# Reading a minibinder interface on a tRNA-binding domain

A lone methionine sits in this binding site, in the company of a tyrosine, several leucines and a scattering of charged side chains. The site belongs to the tRNA-binding domain of the phenylalanine–tRNA ligase beta subunit from Chlamydia abortus, the target of a 76-residue minibinder.

Target sequence: SSSFSSIITAKIIQTLPHPNADKLVVATLFDGKQEHQVVCGAPNCRPDIIVPLALPGAKLHDHEGNPYTIKKSKLRGIESQGMCCGADELGFSHLQKTERGLFEFPANTPLGESAC

Starting binder: MKEELVERLRREGPQVRFRYENLVILYRLNEDDEVEFRVREGRRSRLLKSIPAEDYDEEELDELFDEIFLEVIERQ

Modelled complex:
């Protein structure tokens, strides 16, 4: 089924160092209508890329097909409104460079649409 | 309130709050009503800590998650 409506395309418009966690950044993402703050630890998290944003409540599946739910969080005092995803979270592993990090959509990808 | 946590986790399954590179850090309820904090890398999963669900509310669980998984990240 198409249960990915809570995973949308969003553009990273700013990243700032996390004030209390050296290996994390605080990313601001724009989905075409509103901004979302997400704490991110991916090596390619940088401004101007378009990535899948799993909003709180989104249901994803692991490699064994077991469902899991994305939860809003607060990480060392910084609110995180979802999770930026890699290809594995979307089942796109064959479409991405095989390494760690976020899935990057083409630069002309419309924002705020289903990322599937 | 504690009954709500166990019921929520039974209904919703594992809760993922963060991805660090290829690591996904999550918690889930096991068959003994303990909350397991786990780190997953691909098909491999490693237990970090188990706690009795009845001893924690949602806020306490969130605080513990923050401490546990940030320590894991700092060790990378």
């Amino acid at each position: 089924s198409s249960s990915f409506s809570s995973i949308i395309t969003a553009k990273i418009i700013q990243t700032l160092p996390h004030p209390n966690a050296d290996k994390l950044v605080v990313a601001t993402l724009f989905d075409g209508k509103q901004e979302h703050q997400v704490v991110c630890g991916a090596p390619n998290c940088r401004p101007d890329i378009i990535v899948p944003l799993a909003l709180p409540g989104a249901k994803l599946h692991d490699h064994e097909g077991n469902p899991y739910t994305i939860k809003k969080s607060k990480l060392r005092g910084i609110e995180s409104q979802g999770m930026c995803c890699g290809a594995d979270e979307l089942g796109f592993s064959h479409l991405q460079k095989t390494e760690r990090g976020l899935f990057e959509f083409p630069a002309n990808t419309p924002l705020g649409e289903s990322a599937c | 309130m504690k009954e709500e946590l166990v019921e929520r986790l039974r209904r919703e399954g594992p809760q993922v709050r963060f991805r660090y590179e290829n690591l996904v850090i999550l918690y889930r309820l096991n068959e003994d009503d303990e909350v397991e904090f786990r780190v997953r890398e691909g098909r491999r999963s490693r237990l970090l800590k188990s706690i009795p669900a009845e001893d924690y509310d949602e806020e306490e669980l969130d605080e513990l998650f923050d401490e546990i998984f940030l320590e894991v990240i700092e060790r990378q």

Every structure and every shift in binding described here comes from computation, not from measurement. Each round edits the incumbent, the best binder so far, and is judged against it. Edits carry forward only when the variant becomes the new incumbent.

In the starting model, the binder's central loop, from Pro14 to Asn22, lies across the site and touches the target's methionine, Met83. The binder's second helix meets target Lys23, Leu24, Leu75 and Arg76.

## The central loop and its surroundings

Round 1. Does valine 16 to glycine improve predicted recognition of the target?

Result: No, predicted recognition worsens. Binder Val16 nestles against target Tyr68, Ile70 and Met83, while its backbone hydrogen-bonds to those of target Thr69 and Lys71. The variant cannot be placed reliably. Glycine probably both empties a hydrophobic patch and loosens the paired backbone.

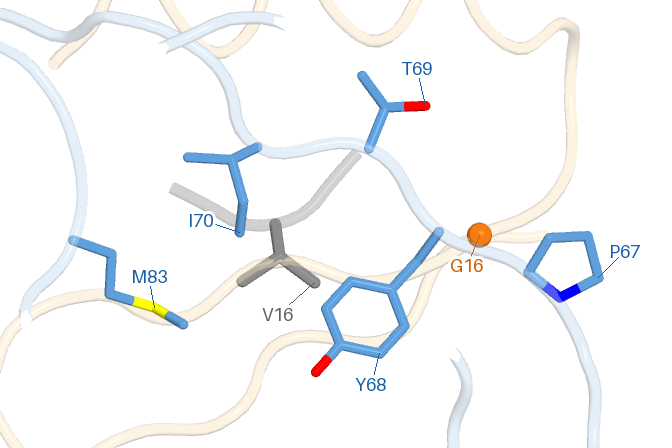
Valine 16 to glycine, overlaid on the earlier pose near target Tyr68, Ile70 and Met83, with the old residue gray, the new one orange and the target blue. The close-ups each come from a single predicted structure, whose polar contacts are dashed; the discussion ignores those that don't recur across predictions.

Round 2. What is the verdict on aspartate 33 to glycine: tighter, looser or the same binding?

Result: About the same, by prediction. Position 33, on the binder's second strand, keeps no lasting contact with the target as either residue, so the incumbent stays.

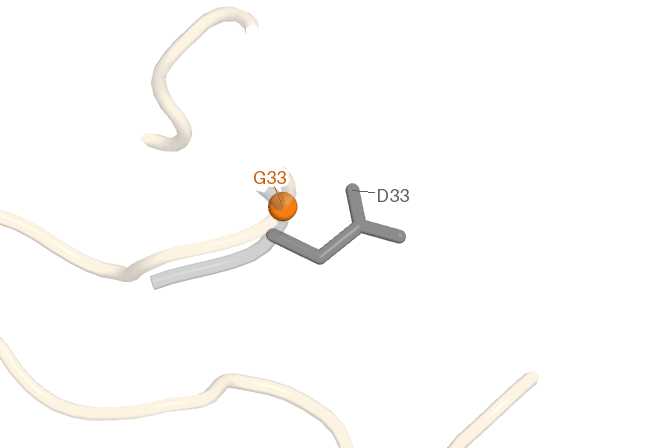
Aspartate 33 to glycine, with no target residue near enough to draw.

Round 3. Do tyrosine 20 to tryptophan and tyrosine 27 to leucine sacrifice binding strength?

Result: Yes, predicted strength is sacrificed. Binder Tyr20 rests against target Lys23, Leu24 and Gly41, whereas binder Tyr27 only grazes target Lys71. The variant has no dependable binding geometry. Tryptophan may be too bulky here, but the leucine could also be responsible.

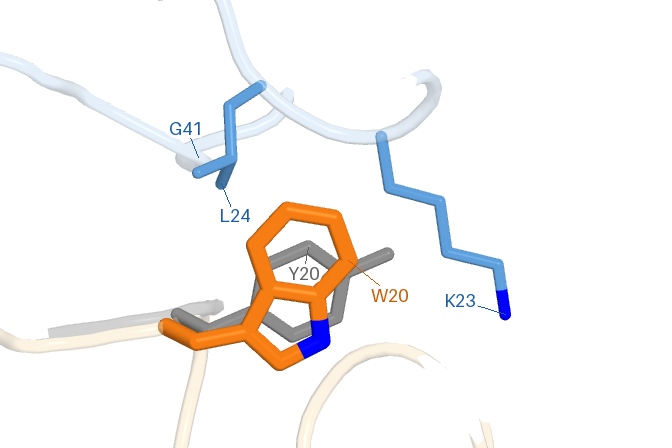
Tyrosine 20 to tryptophan beside target Lys23, Leu24 and Gly41.

Round 4. Do arginine 8 to alanine and phenylalanine 69 to asparagine confer improved recognition?

Result: No, modelled recognition worsens. Binder Arg8 sits near the like charge of target Lys71, and binder Phe69 leans on target Leu75. With both replaced, the binder's placement is uncertain. A polar amide is a poor partner for leucine, which makes position 69 the likelier cause.

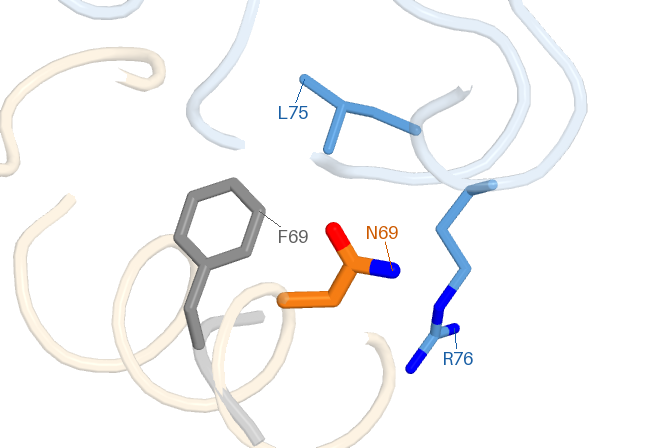
Phenylalanine 69 to asparagine, overlaid on the earlier pose beside target Leu75 and Arg76.

Round 5. With arginine 8 to phenylalanine and tyrosine 20 to phenylalanine, is binding tighter, looser or the same?

Result: Much the same in the model. Binder Phe20 keeps the tyrosine's contacts with target Lys23, Leu24 and Gly41, suggesting that the hydroxyl is dispensable. Binder Phe8 removes the charge near target Lys71 but finds no steady partner. Elsewhere, binder Glu12 gains a salt bridge to target Lys59, and binder Phe18 leaves target Cys40.

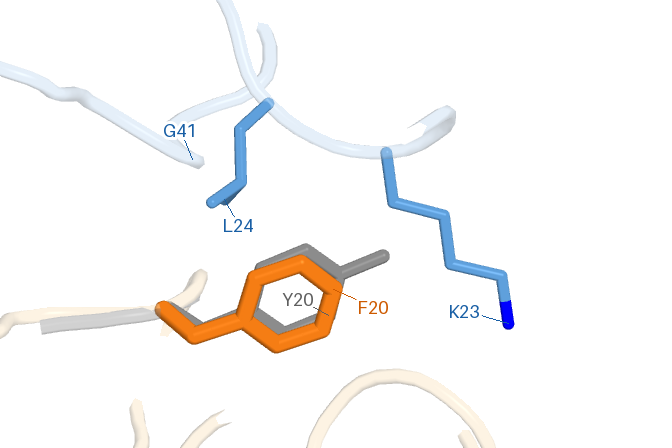
Tyrosine 20 to phenylalanine beside target Lys23, Leu24 and Gly41.

## The second helix and the loop's charged residues

Round 6. Do aspartate 66 to alanine and glutamine 76 to aspartate cost binding strength?

Result: No, predicted strength is preserved. Binder Ala66 still touches target Leu75 but gives up the aspartate's hydrogen bond to the backbone of target Arg76, so that bond seems to add little here. Binder position 76 only brushes target Lys23 either way, and binder Tyr20 slips off target Leu24.

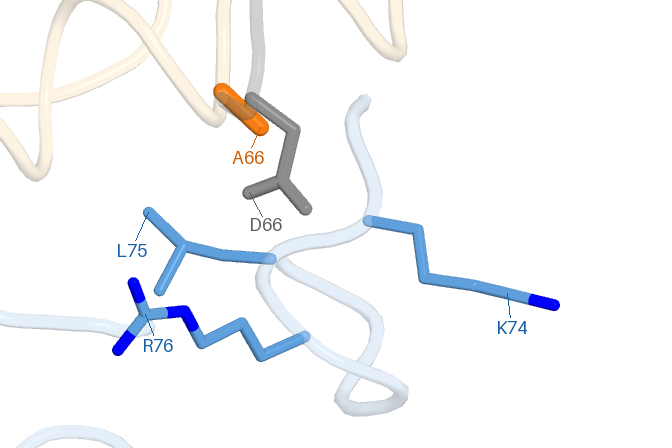
Aspartate 66 to alanine beside target Lys74, Leu75 and Arg76.

Round 7. Do glutamate 34 to arginine and aspartate 66 to glutamate improve recognition of the target?

Result: Yes, predicted recognition improves, and both edits enter the incumbent. Binder Glu66 retains the contact with target Leu75 and the bond to the Arg76 backbone, and now also lies against Arg76. Its extra reach is a plausible cause, since binder position 34 has no steady contact, though the edits are not separated. The loop adjusts too: binder Glu21 gains a backbone hydrogen bond with target Gly41, and binder Phe18 trades target Leu24 and Cys40 for Ser73.

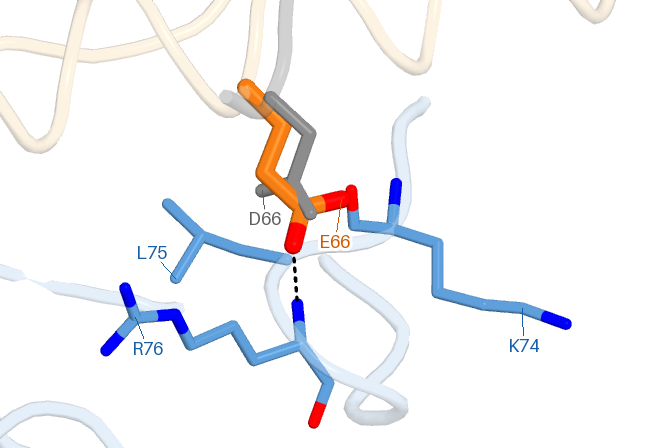
Aspartate 66 to glutamate beside target Lys74, Leu75 and Arg76.

Round 8. What is the verdict on arginine 19 to tryptophan with glutamate 21 to aspartate: tighter, looser or the same?

Result: Looser, by prediction. Binder Arg19 lies on target Met83, forms a salt bridge with Glu89 and hydrogen-bonds to the backbone of Gly101. Binder Glu21 pairs with the target's Gly41 backbone and Arg100 side chain. No trustworthy arrangement emerges for the variant, and either the lost positive charge or the shortened acid could be at fault.

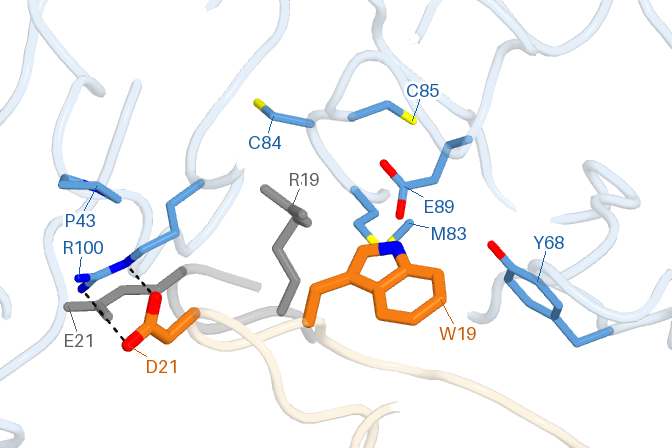
Arginine 19 to tryptophan and glutamate 21 to aspartate near target Pro43, Met83, Glu89 and Arg100.

Round 9. Do arginine 19 to glutamate and phenylalanine 69 to aspartate sacrifice binding strength?

Result: Yes, a great deal of predicted strength is lost. The variant cannot be positioned with confidence, but the old contacts suggest why. Binder Glu19 would face the like charge of target Glu89, and binder Asp69 would put a charge where phenylalanine covers target Leu24 and Leu75.

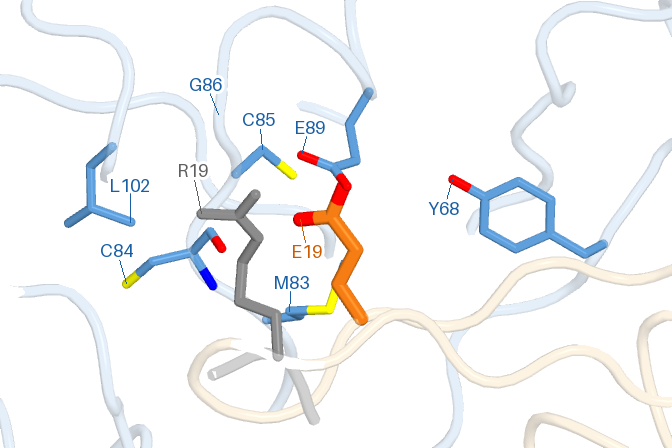
Arginine 19 to glutamate, overlaid on the earlier pose near target Met83, Glu89 and Leu102.

Round 10. Do glutamate 21 to asparagine and glycine 42 to asparagine confer improved recognition?

Result: No; computed recognition is essentially unaffected. Binder Asn21 loses the salt bridge to target Arg100 but keeps the backbone bond with Gly41, so the charge appears optional. Binder position 42 gives up a marginal contact with target His63, and binder Tyr27 and Asp62 let go of target Lys71.

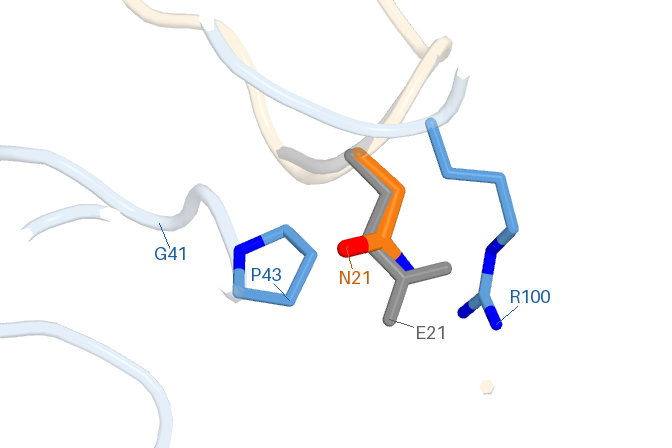
Glutamate 21 to asparagine beside target Gly41, Pro43 and Arg100.

## The loop's flanks and the end of the second helix

Round 11. Do glutamine 15 to arginine and asparagine 22 to aspartate leave binding tighter, looser or the same?

Result: Looser in the model. Binder Asp22 keeps the contact with target Arg100, adding a salt bridge to it and a hydrogen bond to the Gly101 backbone. However, where binder Gln15 only skims target Thr69 and Lys71, Arg15 presses a positive charge against that lysine, which also loses its bond to binder Tyr27. Repulsion may outweigh the gains.

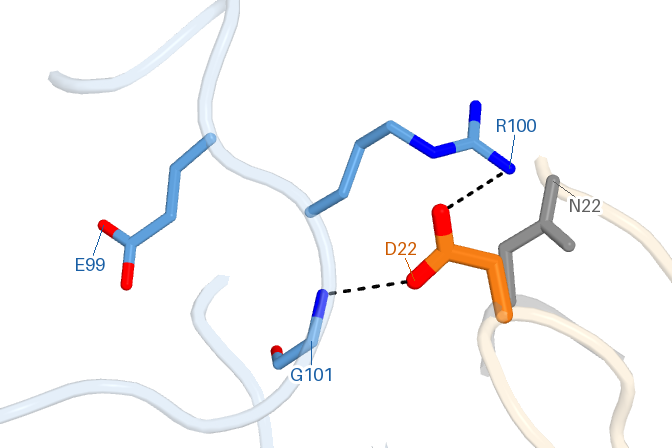
Asparagine 22 to aspartate beside target Glu99, Arg100 and Gly101.

Round 12. Is binding strength sacrificed by valine 16 to methionine with isoleucine 73 to threonine?

Result: Yes, predicted strength falls steeply. Binder Val16 fits against target Tyr68, Ile70 and Met83, while binder Ile73 covers target Leu24 and bonds through its backbone to Lys23. The variant finds no convincing placement. Methionine may overfill the first patch, and threonine may be too small and polar for the second.

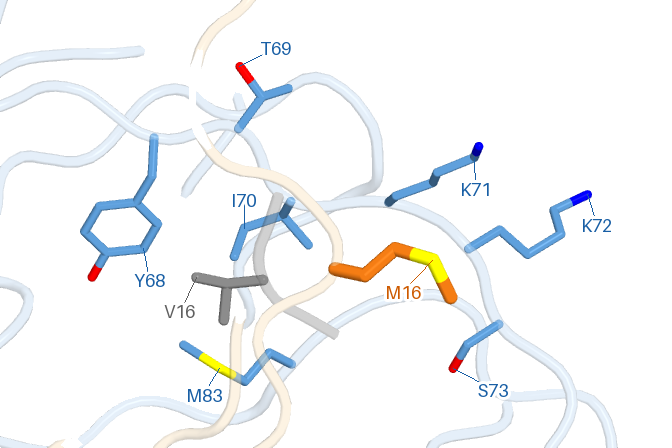
Valine 16 to methionine near target Tyr68, Ile70, Lys71 and Met83.

Round 13. Do glutamate 12 to serine and glutamine 15 to glutamate improve recognition of the target?

Result: Yes, predicted recognition improves greatly, and this variant becomes the incumbent. Binder Glu15 settles against target Lys71, which glutamine hardly reaches. Binder Ser12 loses the backbone hydrogen bond to target Thr69, and binder Tyr27, Glu58 and Asp62 lose their links to Lys71. An acid beside the lysine plausibly helps, consistent with round 11, but no salt bridge is modelled for it and serine may contribute.

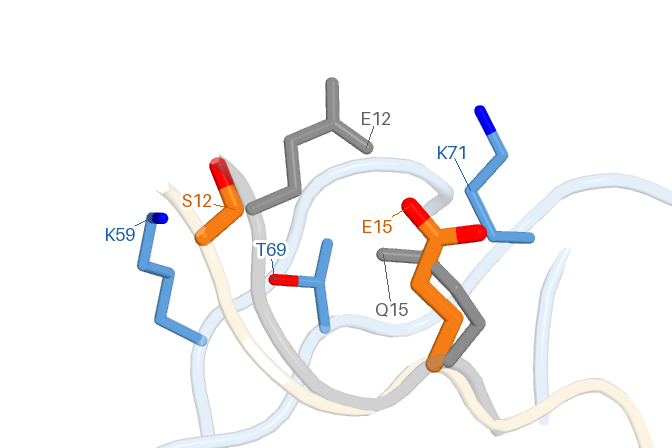
Glutamate 12 to serine and glutamine 15 to glutamate beside target Lys59, Thr69 and Lys71.

Round 14. What is the verdict on arginine 75 to glutamate: tighter, looser or the same binding?

Result: Tighter, by prediction, and the edit joins the incumbent. Neither residue at binder position 75 holds a steady contact, so local interactions do not explain the gain. Elsewhere, binder Arg40 acquires a salt bridge with target Asp62. A more negative binder may suit this lysine- and arginine-rich site.

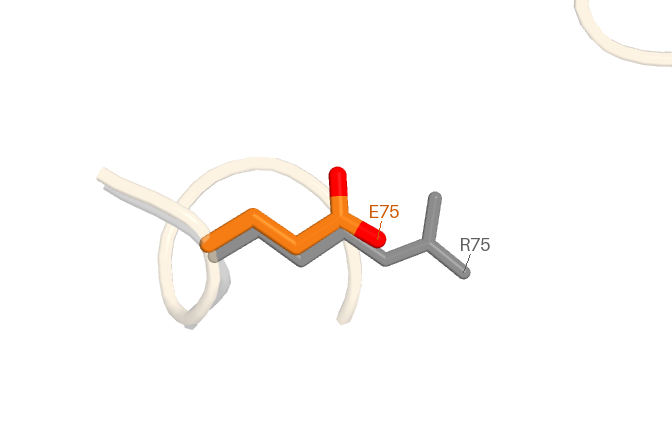
Arginine 75 to glutamate, with no target residue near enough to draw.

## The surfaces around target Met83, Lys71 and Leu75

Round 15. Does arginine 19 to tryptophan, on its own, sacrifice binding strength?

Result: Yes, the predicted loss is large. In the incumbent, binder Arg19 touches target Met83 and Leu102, pairs backbones with Gly41 and forms a salt bridge with Glu89. Tryptophan spreads over target Met83, Cys84, Cys85, Gly101 and Leu102 but makes neither polar link. Binder Leu26 and Arg40 also stop packing against target Tyr68. Broader packing at position 19 apparently cannot replace arginine's charge and fit.

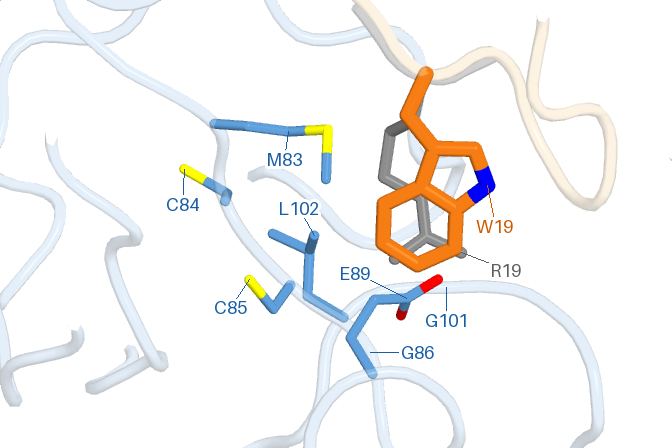
Arginine 19 to tryptophan among target Met83, Cys84, Cys85, Glu89, Gly101 and Leu102.

Round 16. Do glutamate 15 to asparagine and glutamate 74 to alanine confer improved recognition?

Result: No, modelled recognition worsens sharply. Binder Asn15 still meets target Lys71, and binder position 74 remains at the fringe of target Lys23, but each edit removes an acid near a lysine. Weaker attraction is a reasonable inference. Salt bridges from binder Arg40 to target Asp62 and from binder Glu41 to target Arg100 also disappear.

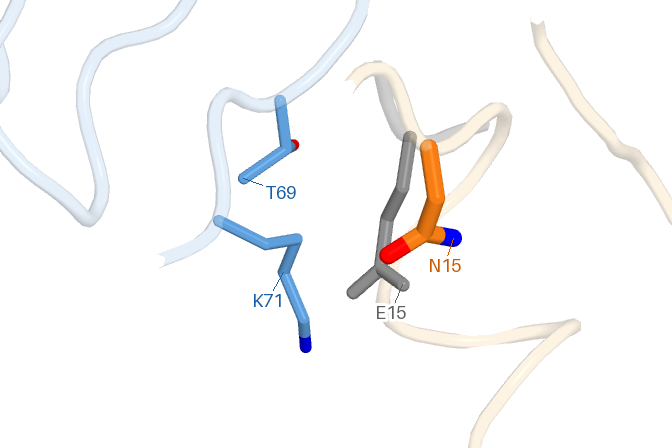
Glutamate 15 to asparagine beside target Thr69 and Lys71.

Round 17. With glutamate 21 to aspartate and glutamate 66 to aspartate, is binding tighter, looser or the same?

Result: Far looser, by prediction. Binder Asp66 keeps the glutamate's contacts with target Leu75 and Arg76. Binder Asp21 keeps its backbone bond but exchanges contact with target Pro43 for a salt bridge to Arg100. Meanwhile, binder Arg19 loses its backbone bond to target Gly41, and binder Phe18 moves from target Ser73 and Ser80 to Leu24 and Cys40. The shorter acids may shift how the loop sits.

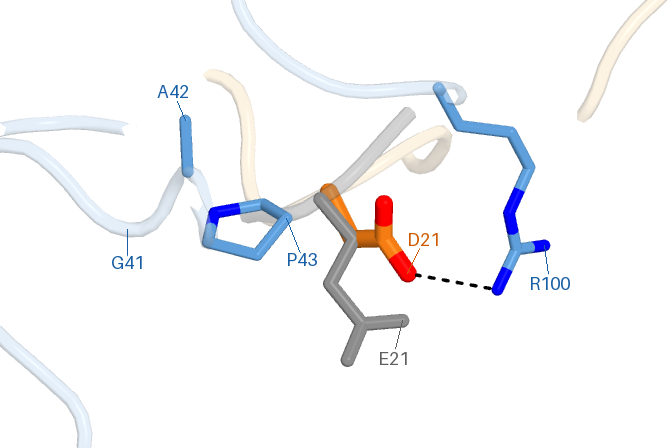
Glutamate 21 to aspartate beside target Gly41, Ala42, Pro43 and Arg100.

Round 18. Do glutamate 41 to aspartate and phenylalanine 69 to alanine cost binding strength?

Result: Yes, computed strength drops. Binder Asp41 fails to keep the glutamate's salt bridge with target Arg100. Binder Ala69 scarcely reaches target Leu75, whereas phenylalanine covers both it and Leu24. Each shortening removes a contact, so either could explain the loss, and binder Arg19 again loses its backbone bond to target Gly41.

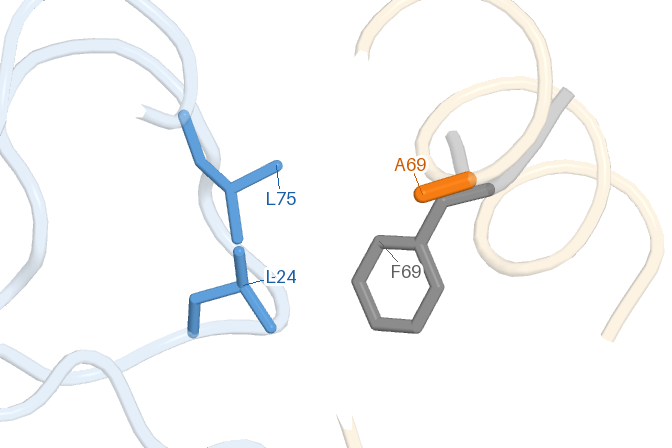
Phenylalanine 69 to alanine beside target Leu24 and Leu75.

Round 19. Do valine 16 to phenylalanine and arginine 43 to tyrosine improve recognition of the target?

Result: No, predicted recognition is much worse. Binder Phe16 keeps valine's backbone bonds and its contacts with target Tyr68, Ile70 and Met83, and binder Tyr43 touches target His63 as arginine does. These unchanged partners explain little. The ring at 16 may crowd the patch, and binder Arg17 now approaches the like charge of target Lys71.

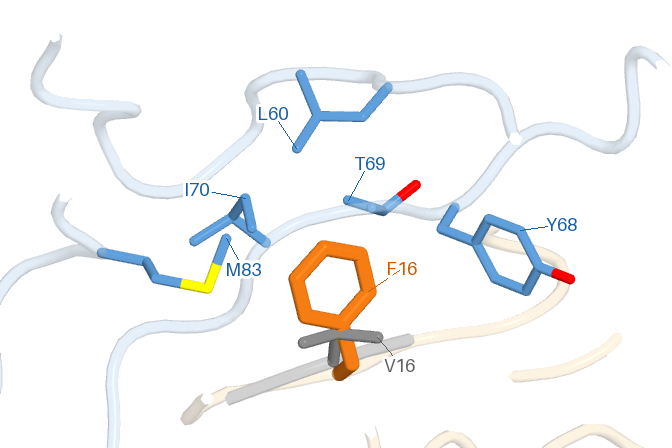
Valine 16 to phenylalanine near target Leu60, Tyr68, Ile70 and Met83.

## The whole interface

The best design is the incumbent from round 14, which is predicted to bind far better than the start. It carries glutamate 12 to serine, glutamine 15 to glutamate, glutamate 34 to arginine, aspartate 66 to glutamate and arginine 75 to glutamate.

Final binder: MKEELVERLRRSGPEVRFRYENLVILYRLNEDDRVEFRVREGRRSRLLKSIPAEDYDEEELDELFEEIFLEVIEEQ

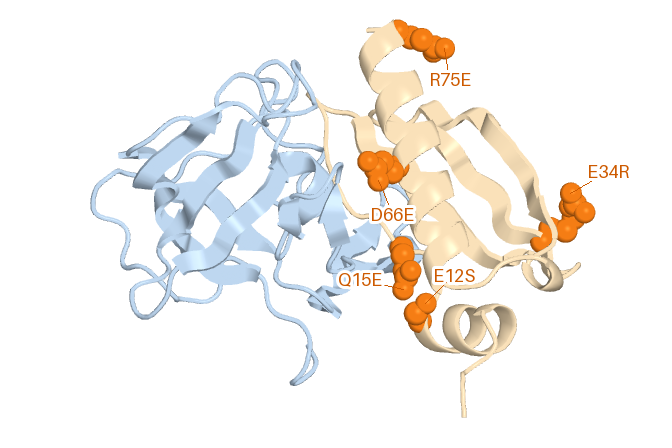
The final complex, with the target pale blue, the binder pale orange and side chains that differ from the start as orange spheres.

The predictions favor a central loop that pairs its backbone with target Thr69, Lys71 and Gly41. Single edits support binder Val16, a compact hydrophobe against target Tyr68, Ile70 and Met83, and binder Arg19, which lies along target Met83 and reaches Glu89. Glutamate is also favored over arginine at binder position 75, despite making no steady contact.

Paired edits give less certain guidance. They point to binder Glu15 beside target Lys71, binder Glu66 against target Leu75 and Arg76, and binder Phe69 over target Leu24 and Leu75. Binder position 20 accepts tyrosine or phenylalanine, and position 21 accepts glutamate or asparagine.

The predictions argue against glycine or larger side chains at binder position 16, tryptophan or an acid at 19, arginine or asparagine at 15, aspartate at 21, and small or polar residues at 69. Overall, they favor hydrophobic side chains sized to their patches and charges that complement their target neighbors, with the loop's backbone pairing left intact.